Designing a minibinder against a SPIN-DOC-like zinc-finger domain-containing protein

The target, from Durocryptodira and possibly a single domain of the protein: MEEKRVFQDKWENLYFFTEVKDKIQCLICQQTIAVPKEYNVRRHYDTMHREKYDAFTGKIREEKVQQLKAAFAKQRNLFSGINKSSEDSVRASFVISEMIAKSSRPFTEGLFIKECLMKASEILCPDRKKVFEGISLSANKVACRITDLADNVQKQLIQMAKDFEVFSIALGLEMFCNKVSQSLNSPNEF

The starting design, a 91-residue minibinder: SGYFNVKVYKKGNIVLVNYVAIGLDIDKHLKILLRVLKKVKKKFGKNIKIIIRGILMIDDKKEFKKFAKKVKEELKKKGYKDIKIYPPKSN

The predicted pose of the binder on its target:
């Protein structure tokens, strides 16, 4: 009899297992099994969970499987939402920092902008307030974002420099870059 | 306030000055750039060829062209000959 190496739906009710992308996972303890063979799935259930979970039979067992699948799916959706929100917060920080710099505004205006976002979000969408809290707009963070932006944009000019030797010039260049960049964050200090 | 980032490269008697300017008016832009160019001449001597390449972070095309033209004109008055100023590339 051929041994199947693909997840089978019957394992959900028989052994409390579900398929997650390219792996199979226990709904009860979240342990993963790399090779989807019934022997592996059955052995895990029989050794770890049978004593407690064989008590769920018939309709009650089906309801328990669906309960665990729902909880598992909710947990996965929460983690995916957190990761996307973090990416969007960084993107928003860059966009706003670029706007501050292009408008010739002090980098400390990031704090004022964040206060505006927080007060607006409390009125318009209070259940999403924490998403706006995640946008980093301190003066130091704004400065870091603009420095990173400028360094990345500088790479567009490197094509011309690719044949240049920079070892001795880099020492002098470092002094020029650091002094000029720091002064521009406070124009009166330049 | 604005932001000005500069990197200087050298190969033989050729000095490349690459810069990025964000949110600076024409007078501040020129003041900073000319100060950098003076320091380059002082450090490497007068027998160098200076190449100037800049990125000017202005979104409006007409404003960019007017600003870049003025920067080139003022640098030419000071004797700098090899000057190119670009908008940022879109990603």
């Amino acid at each position: 009899m051929e041994e199947k190496r693909v997840f089978q739906d019957k394992w959900e009710n028989l052994y409390f297992f579900t398929e997650v992308k390219d792996k199979i996972q226990c709904l009860i303890c979240q342990q993963t099994i790399a090779v989807p063979k019934e022997y592996n799935v059955r052995r895990h259930y029989d050794t770890m969970h049978r004593e407690k979970y064989d008590a769920f039979t018939g309709k009650i067992r089906e309801e328990k499987v669906q309960q665990l699948k729902a909880a598992f799916a909710k947990q996965r959706n929460l983690f995916s939402g957190i990761n996307k929100s973090s990416e969007d917060s960084v993107r928003a920080s860059f966009v706003i920092s670029e706007m501050i710099a292009k408008s010739s505004r002090p980098f400390t205006e990031g704090l004022f902008i964040k206060e505006c976002l927080m007060k607006a979000s409390e009125i318009l969408c209070p259940d999403r307030k924490k998403v706006f809290e995640g946008i980093s707009l301190s003066a130091n963070k704004v400065a870091c974002r603009i420095t990173d932006l400028a360094d990345n944009v500088q790479k567009q000019l490197i094509q011309m420099a690719k044949d240049f030797e920079v070892f001795s010039i880099a020492l002098g260049l470092e002094m020029f870059c650091n002094k000029v960049s720091q002064s521009l964050n406070s124009p009166n200090e330049f | 306030s604005g932001y000005f980032n500069v990197k200087v490269y050298k190969k033989g008697n050729i000095v490349l000055v690459n810069y990025v300017a964000i949110g600076l008016d024409i007078d501040k832009h020129l003041k900073i750039l000319l100060r950098v160019l003076k320091k380059v001449k002082k450090k490497f001597g007068k027998n160098i060829k200076i190449i100037i390449r800049g990125i000017l972070m202005i979104d409006d095309k007409k404003e960019f062209k007017k600003f870049a033209k003025k920067v080139k004109e003022e640098l030419k008055k000071k004797g700098y000959k090899d000057i190119k100023i670009y908008p940022p590339k879109s990603n």

The site includes a helical face of the target from Ile146 to Ala161, the loop that follows it, a strand from Lys179 to Ser183, and a patch around Lys102. The binder meets it mainly with its strands. Nothing here rests on binding measurements; every structure and outcome is a computed prediction. Each step mutates the current lead, meaning the best design so far, and is compared with it.

What happens when the binder's second strand receives N18R? The variant comes out far behind in the prediction. Like Asn18, Arg18 lies against the target's Leu157 and hydrogen-bonds to Gln154, though the bond now goes to the target's backbone. A long, charged side chain may sit poorly by this leucine, but the contacts hardly explain so large a loss.

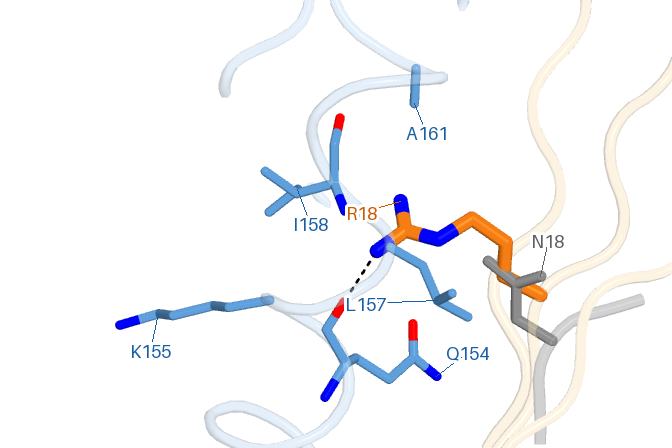
N18R near the target's Gln154 and Leu157, with the old side chain gray, the new one orange and target residues blue. Here and below, any dashes link polar atoms that lie close in one sampled model; some don't hold up in repeat predictions, and the text doesn't count them.

How does V20I, which adds one carbon on the same strand, fare? It is predicted to destabilize the complex. Val20 rests on the target's Ala150, Val153 and Gln154, whereas Ile20 leaves Gln154. The binder shifts, and its Ser1 and Tyr3 lose hydrogen bonds, suggesting that isoleucine's shape seats the strand less well.

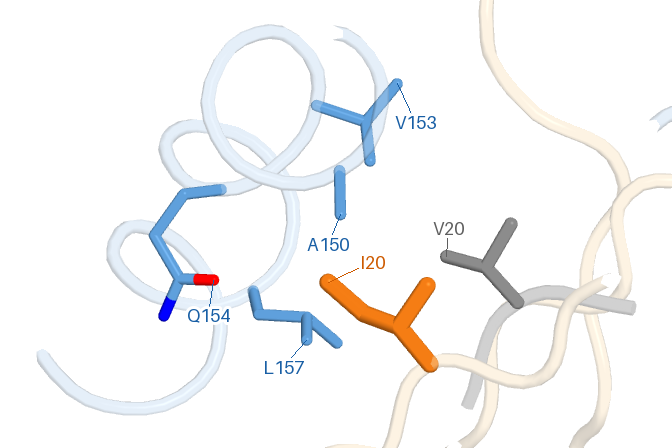
V20I beside the target's Ala150, Val153 and Gln154.

What about V8F and N18H together? The pair comes out ahead in the prediction and becomes the current lead. Val8, in the first strand, only grazed the target's Ile169 and Leu173. Phe8 lies against Phe167, Ile169 and Gln182 and forms a backbone hydrogen bond with Phe167. His18 keeps the contacts of Asn18, while the binder's first few residues gain contacts with the target's Asn178 and Lys179. An aromatic ring plausibly suits the hydrophobic loop, but neither mutation is tried alone, so the credit stays with the pair.

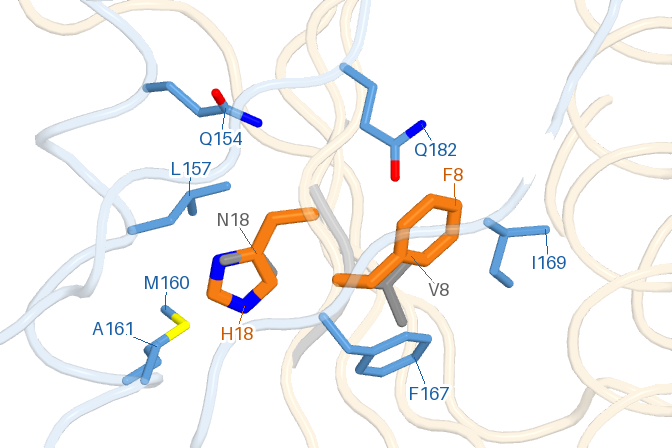
V8F and N18H, with the old binder laid onto the new pose, near the target's Leu157, Phe167 and Ile169.

Does N5Q, a longer amide in the first strand, change anything? It is predicted to boost binding, and it joins V8F and N18H in the current lead. In the preceding lead, Asn5 hydrogen-bonds to the target's Ser181. Gln5 instead rests on Ala150 and hydrogen-bonds to Asp151 and Gln154. The extra reach seems to fit these polar helix residues, outweighing the bond to Gln154 that the binder's His18 gives up.

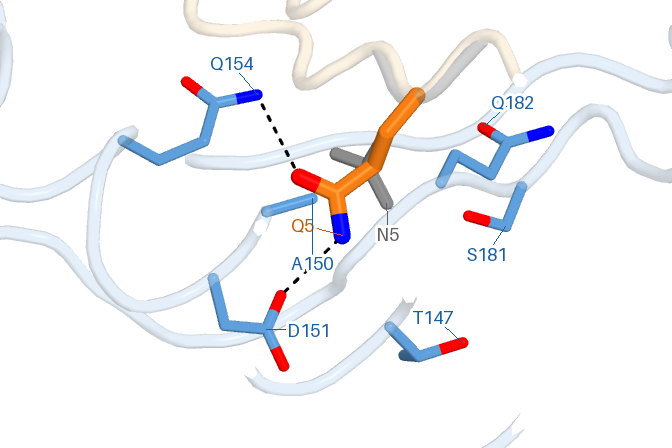
N5Q among the target's Ala150, Asp151, Gln154 and Ser181.

What follows from reversing a charge with K10E? The result is a large predicted loss. Lys10, in the first strand, pairs its backbone with the target's Glu165 and leans on Phe167. With Glu10, no reliable binding arrangement emerges. Repulsion from Glu165 is a reasonable guess, though an uncertain structure cannot confirm it.

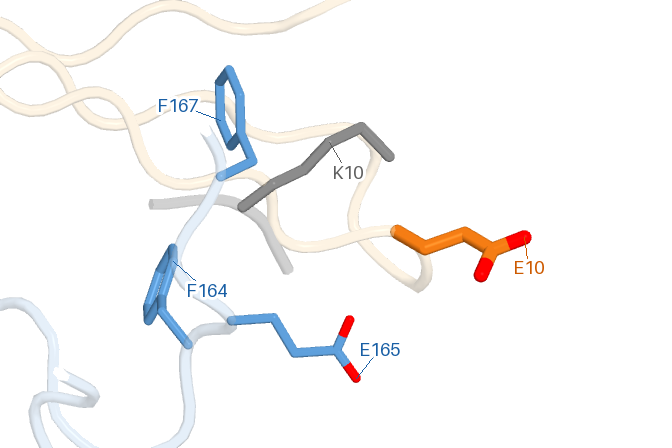
K10E, laid onto the earlier design's pose, near the target's Glu165 and Phe167.

How do I32H in the binder's helix and Y86F in its fourth strand fare? Together they are predicted to diminish binding sharply. Ile32 sits against the target's Phe176 and Cys177, while His32 meets Leu184 and Phe190 instead. Phe86 keeps Leu157 but loses the contact Tyr86 had with Met160. The more polar histidine may suit the hydrophobic patch poorly, but either mutation could be responsible.

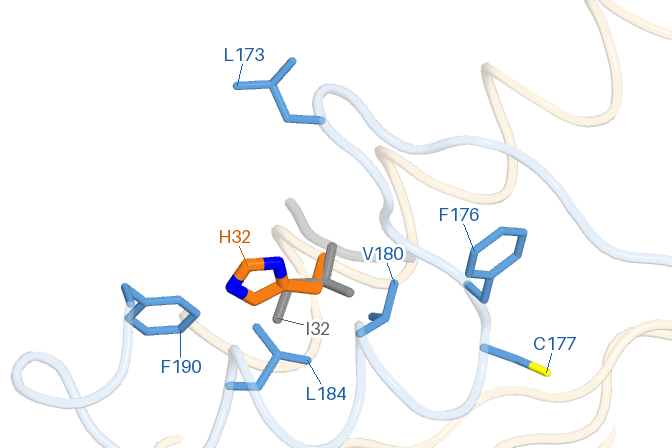
I32H with the target's Phe176, Cys177, Leu184 and Phe190.

And F4Y in the first strand, combined with L24E in a loop? This variant falls far behind in the prediction. Phe4 rests on the target's Val180 and makes backbone hydrogen bonds with Lys179 and Ser181, as paired strands do. Tyr4 trades all this for a hydrogen bond to Gln182. Glu24 bonds through its backbone to the target's Ser104, which Leu24 only brushed. The new bonds probably cannot replace the lost strand pairing.

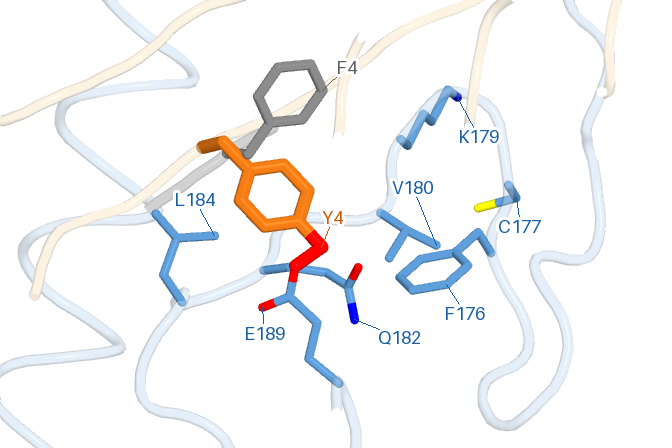
F4Y near the target's Lys179, Val180 and Gln182.

What do the loop mutations D59T and K89L do together? They are predicted to destabilize the complex greatly. Asp59 forms a salt bridge with the target's Lys102, and Lys89 lies against Gln156 and bonds to it through the backbone. Neither replacement holds a lasting contact, and the binder shifts, its Tyr3 moving from the target's Ile146 toward Ala139 and Asn140. Threonine cannot supply the charge for the salt bridge, which may contribute.

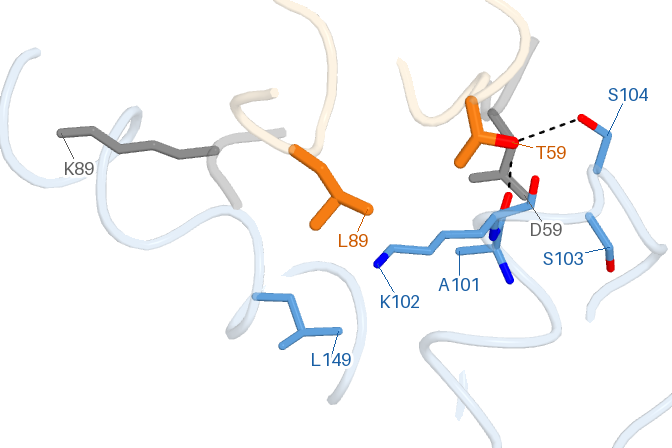
D59T and K89L, with the old binder laid onto the new pose, in a view of the target's Lys102 and its neighbours.

How does the second strand respond to V20F? The prediction is essentially unchanged, and the current lead stays. Phe20 keeps valine's contacts with the target's Ala150, Val153 and Gln154 and adds Leu149, while the binder's Tyr3 loses Ala150. Since this large ring is tolerated, size alone cannot explain the predicted loss with isoleucine.

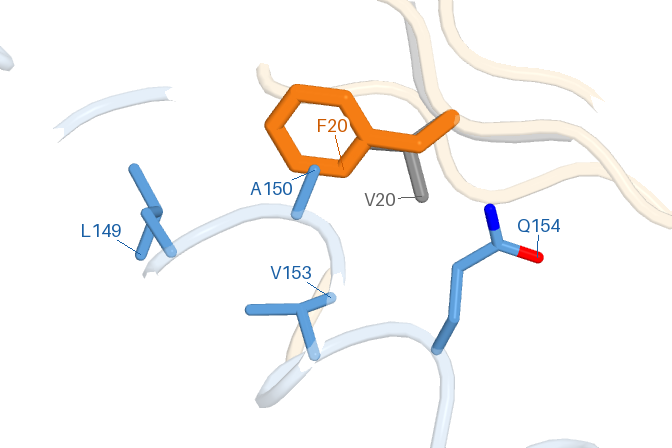
V20F against the target's Leu149, Ala150, Val153 and Gln154.

What about Y9L in the first strand with K31V in the helix? The combination is a predicted loss. Leu9 touches the same target residues as Tyr9, namely Ala161, Phe164, Val166 and Pro187, and Val31 stays on Phe176 as Lys31 does. The binder's Lys7 does slip off Gln154, and its Tyr86 off Met160, but the contacts offer no clear cause.

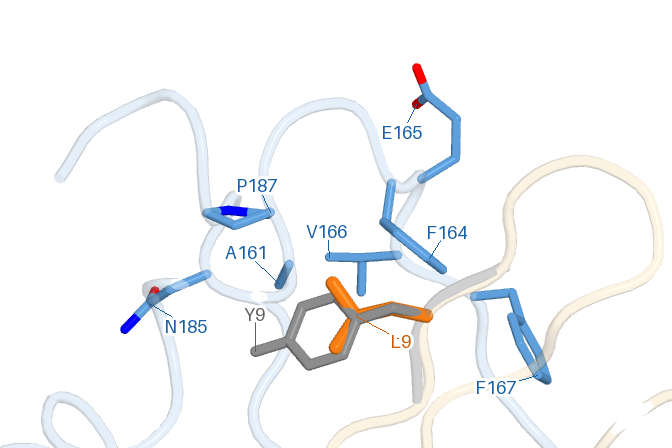
Y9L among the target's Ala161, Phe164, Val166 and Pro187.

What happens with Q5N and F8I, both in the first strand? They are predicted to diminish binding by a wide margin. Asn5 keeps the bond to the target's Asp151 but misses Ala150 and Gln154. Ile8 retains Phe167 and Ile169 but loses Leu171 and Gln182, which Phe8 reaches in the current lead. Both smaller side chains cover less of the target. This fits the earlier predicted gain from N5Q, although the share due to F8I is unknown.

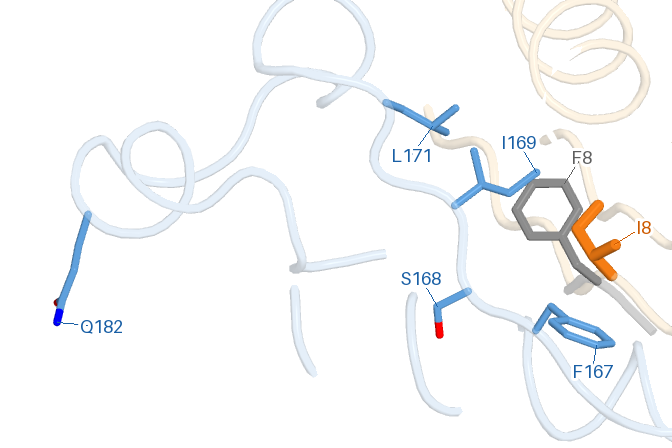
F8I near the target's Phe167, Ile169, Leu171 and Gln182.

How does F4M fare alongside I14R in the second strand? The pair comes out behind in the prediction. Met4 has no persistent target contact, giving up both Val180 and the strand pairing, while Arg14 still rests on the target's Phe164 as Ile14 does. Both replacements of Phe4 lose the pairing, which hints that this ring positions the backbone, though each comes with a second mutation.

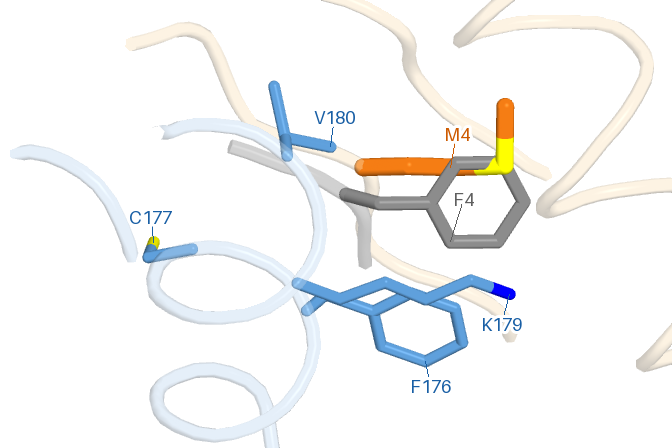
F4M beside the target's Lys179 and Val180.

What does K89T do by itself? It makes no real difference to the prediction. Thr89 keeps both the packing and the backbone hydrogen bond with the target's Gln156, so lysine's charge appears dispensable here.

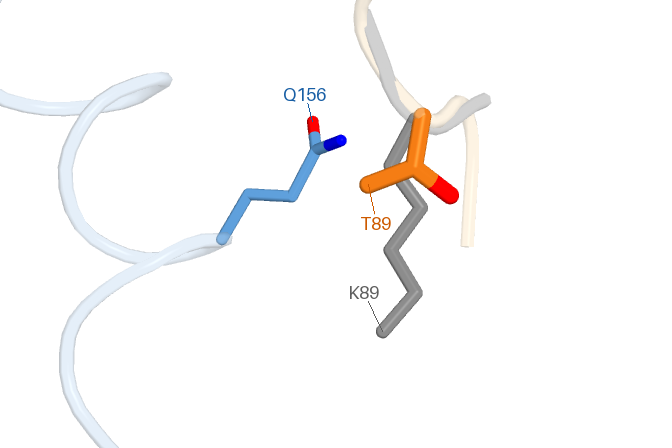
K89T next to the target's Gln156.

And K31V on its own? It comes out level with the current lead in the prediction. Valine meets the target's Phe176 as lysine does, presumably because either offers a hydrocarbon surface. This points to Y9L, alone or in combination, as the source of that pair's predicted loss. Leucine may fit beside the target's Phe164 less well than an aromatic ring.

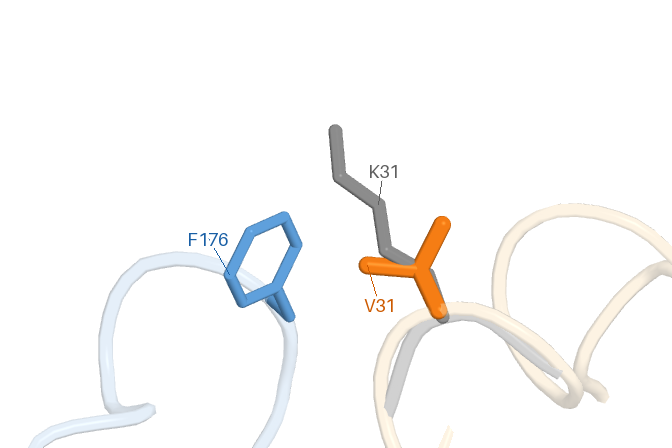
K31V against the target's Phe176.

What if the loop receives K89Q? Predicted binding stays about the same. Gln89 preserves the contacts of Lys89 with the target's Gln156. A bond made by the backbone can survive a change of side chain, as it does with both of these polar replacements.

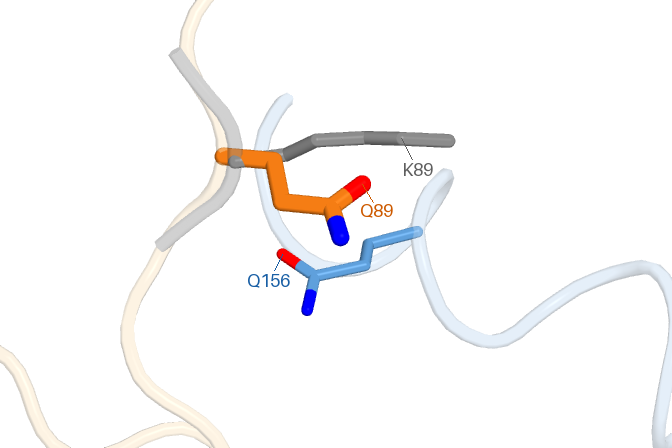
K89Q beside the target's Gln156.

How do Y3N and D59Q fare together? They bring a large predicted loss, and the variant finds no dependable placement. In the current lead, Tyr3 rests on the target's Ile146, Ala150 and Lys179 and hydrogen-bonds to Thr147 and Ser181, linking helix and strand. Asparagine is probably too small for that role, and glutamine lacks the charge for Asp59's salt bridge with the target's Lys102. The two effects cannot be separated.

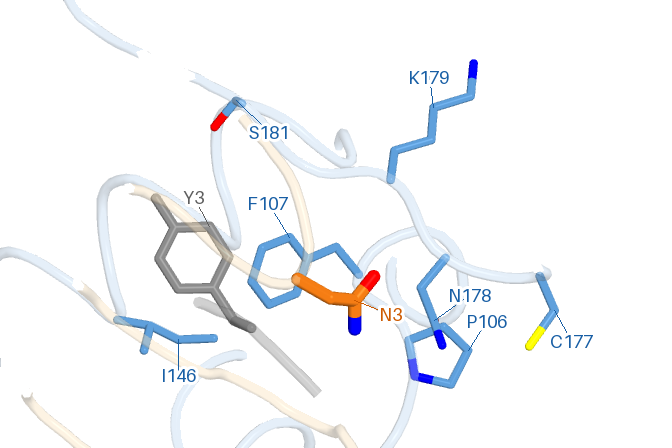
Y3N near the target's Ile146, Lys179 and Ser181.

What about V36L in the helix with I55T in the third strand? This variant lands far behind in the prediction, without a trustworthy structure for the complex. Val36 only skims the target's Leu171 and Leu173, while Ile55 sits on Val153, Gln156 and Leu157. Threonine may be too small and polar for that surface, but the bulkier leucine could also disturb the fit.

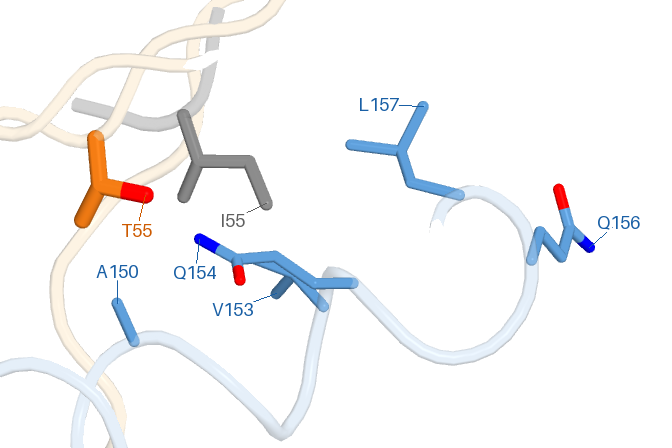
I55T by the target's Val153, Gln156 and Leu157.

What comes of Y9R with I14V? The pair is predicted to destabilize the complex. Arg9 keeps the target's Phe164 and Val166 but loses Ala161 and Pro187, while Val14 stays on Phe164. A new salt bridge from the binder's Lys11 to the target's Asp163 evidently does not compensate. As with Y9L, losing the ring is a plausible cause, though I14V may contribute.

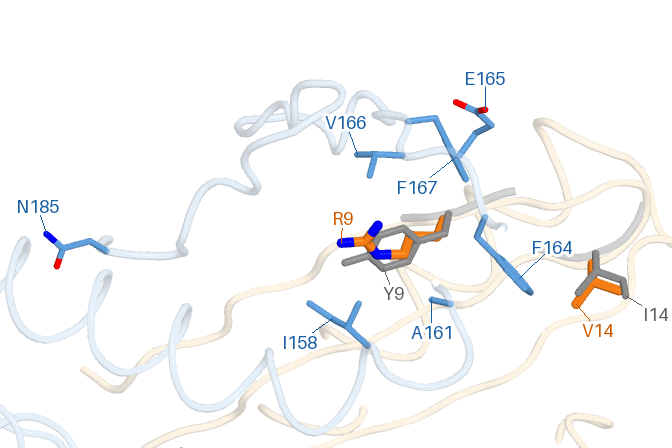
Y9R and I14V near the target's Ala161, Phe164 and Val166.

The best design overall carries N5Q, V8F and N18H. It comes out far ahead of the start in the prediction, and its interface is modelled with confidence.

Its sequence: SGYFQVKFYKKGNIVLVHYVAIGLDIDKHLKILLRVLKKVKKKFGKNIKIIIRGILMIDDKKEFKKFAKKVKEELKKKGYKDIKIYPPKSN

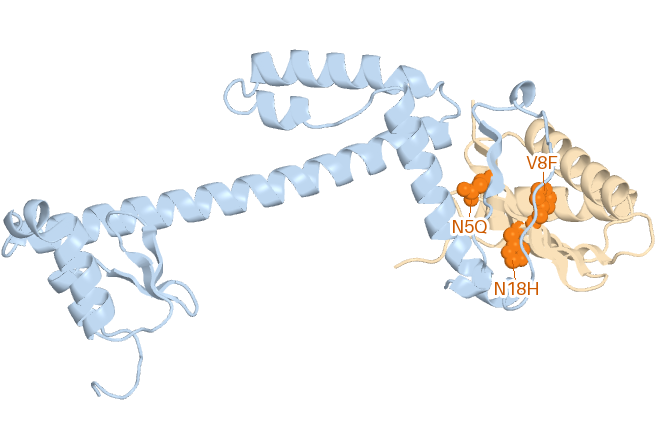
The whole final complex, with the target pale blue, the binder pale orange and the side chains that differ from the start as orange spheres.

For this target, the predictions favor a binder whose first strand pairs with the target's backbone around Lys179 and Ser181, and again at Glu165 and Phe167. Along that strand they favor Tyr3 against the target's Ile146 and Ala150, Phe4 on Val180, Phe8 by Phe167 and Ile169, and Tyr9 by Phe164, although the evidence for these rings comes from paired mutations. Single mutations support a glutamine at position 5, long enough to reach the target's Asp151 and Gln154, and lysine over glutamate at position 10.

Elsewhere, the predictions favor valine or phenylalanine at binder position 20 and, more tentatively, hydrophobic side chains at 32 and 55 and an acidic one at 59, facing the target's Lys102. Position 18 accommodates histidine, position 31 valine, and position 89 threonine or glutamine. The predictions argue against Glu10, Arg18 and Ile20 in the binder, and against changes that break the strand pairing or pull the binder off the target's helix.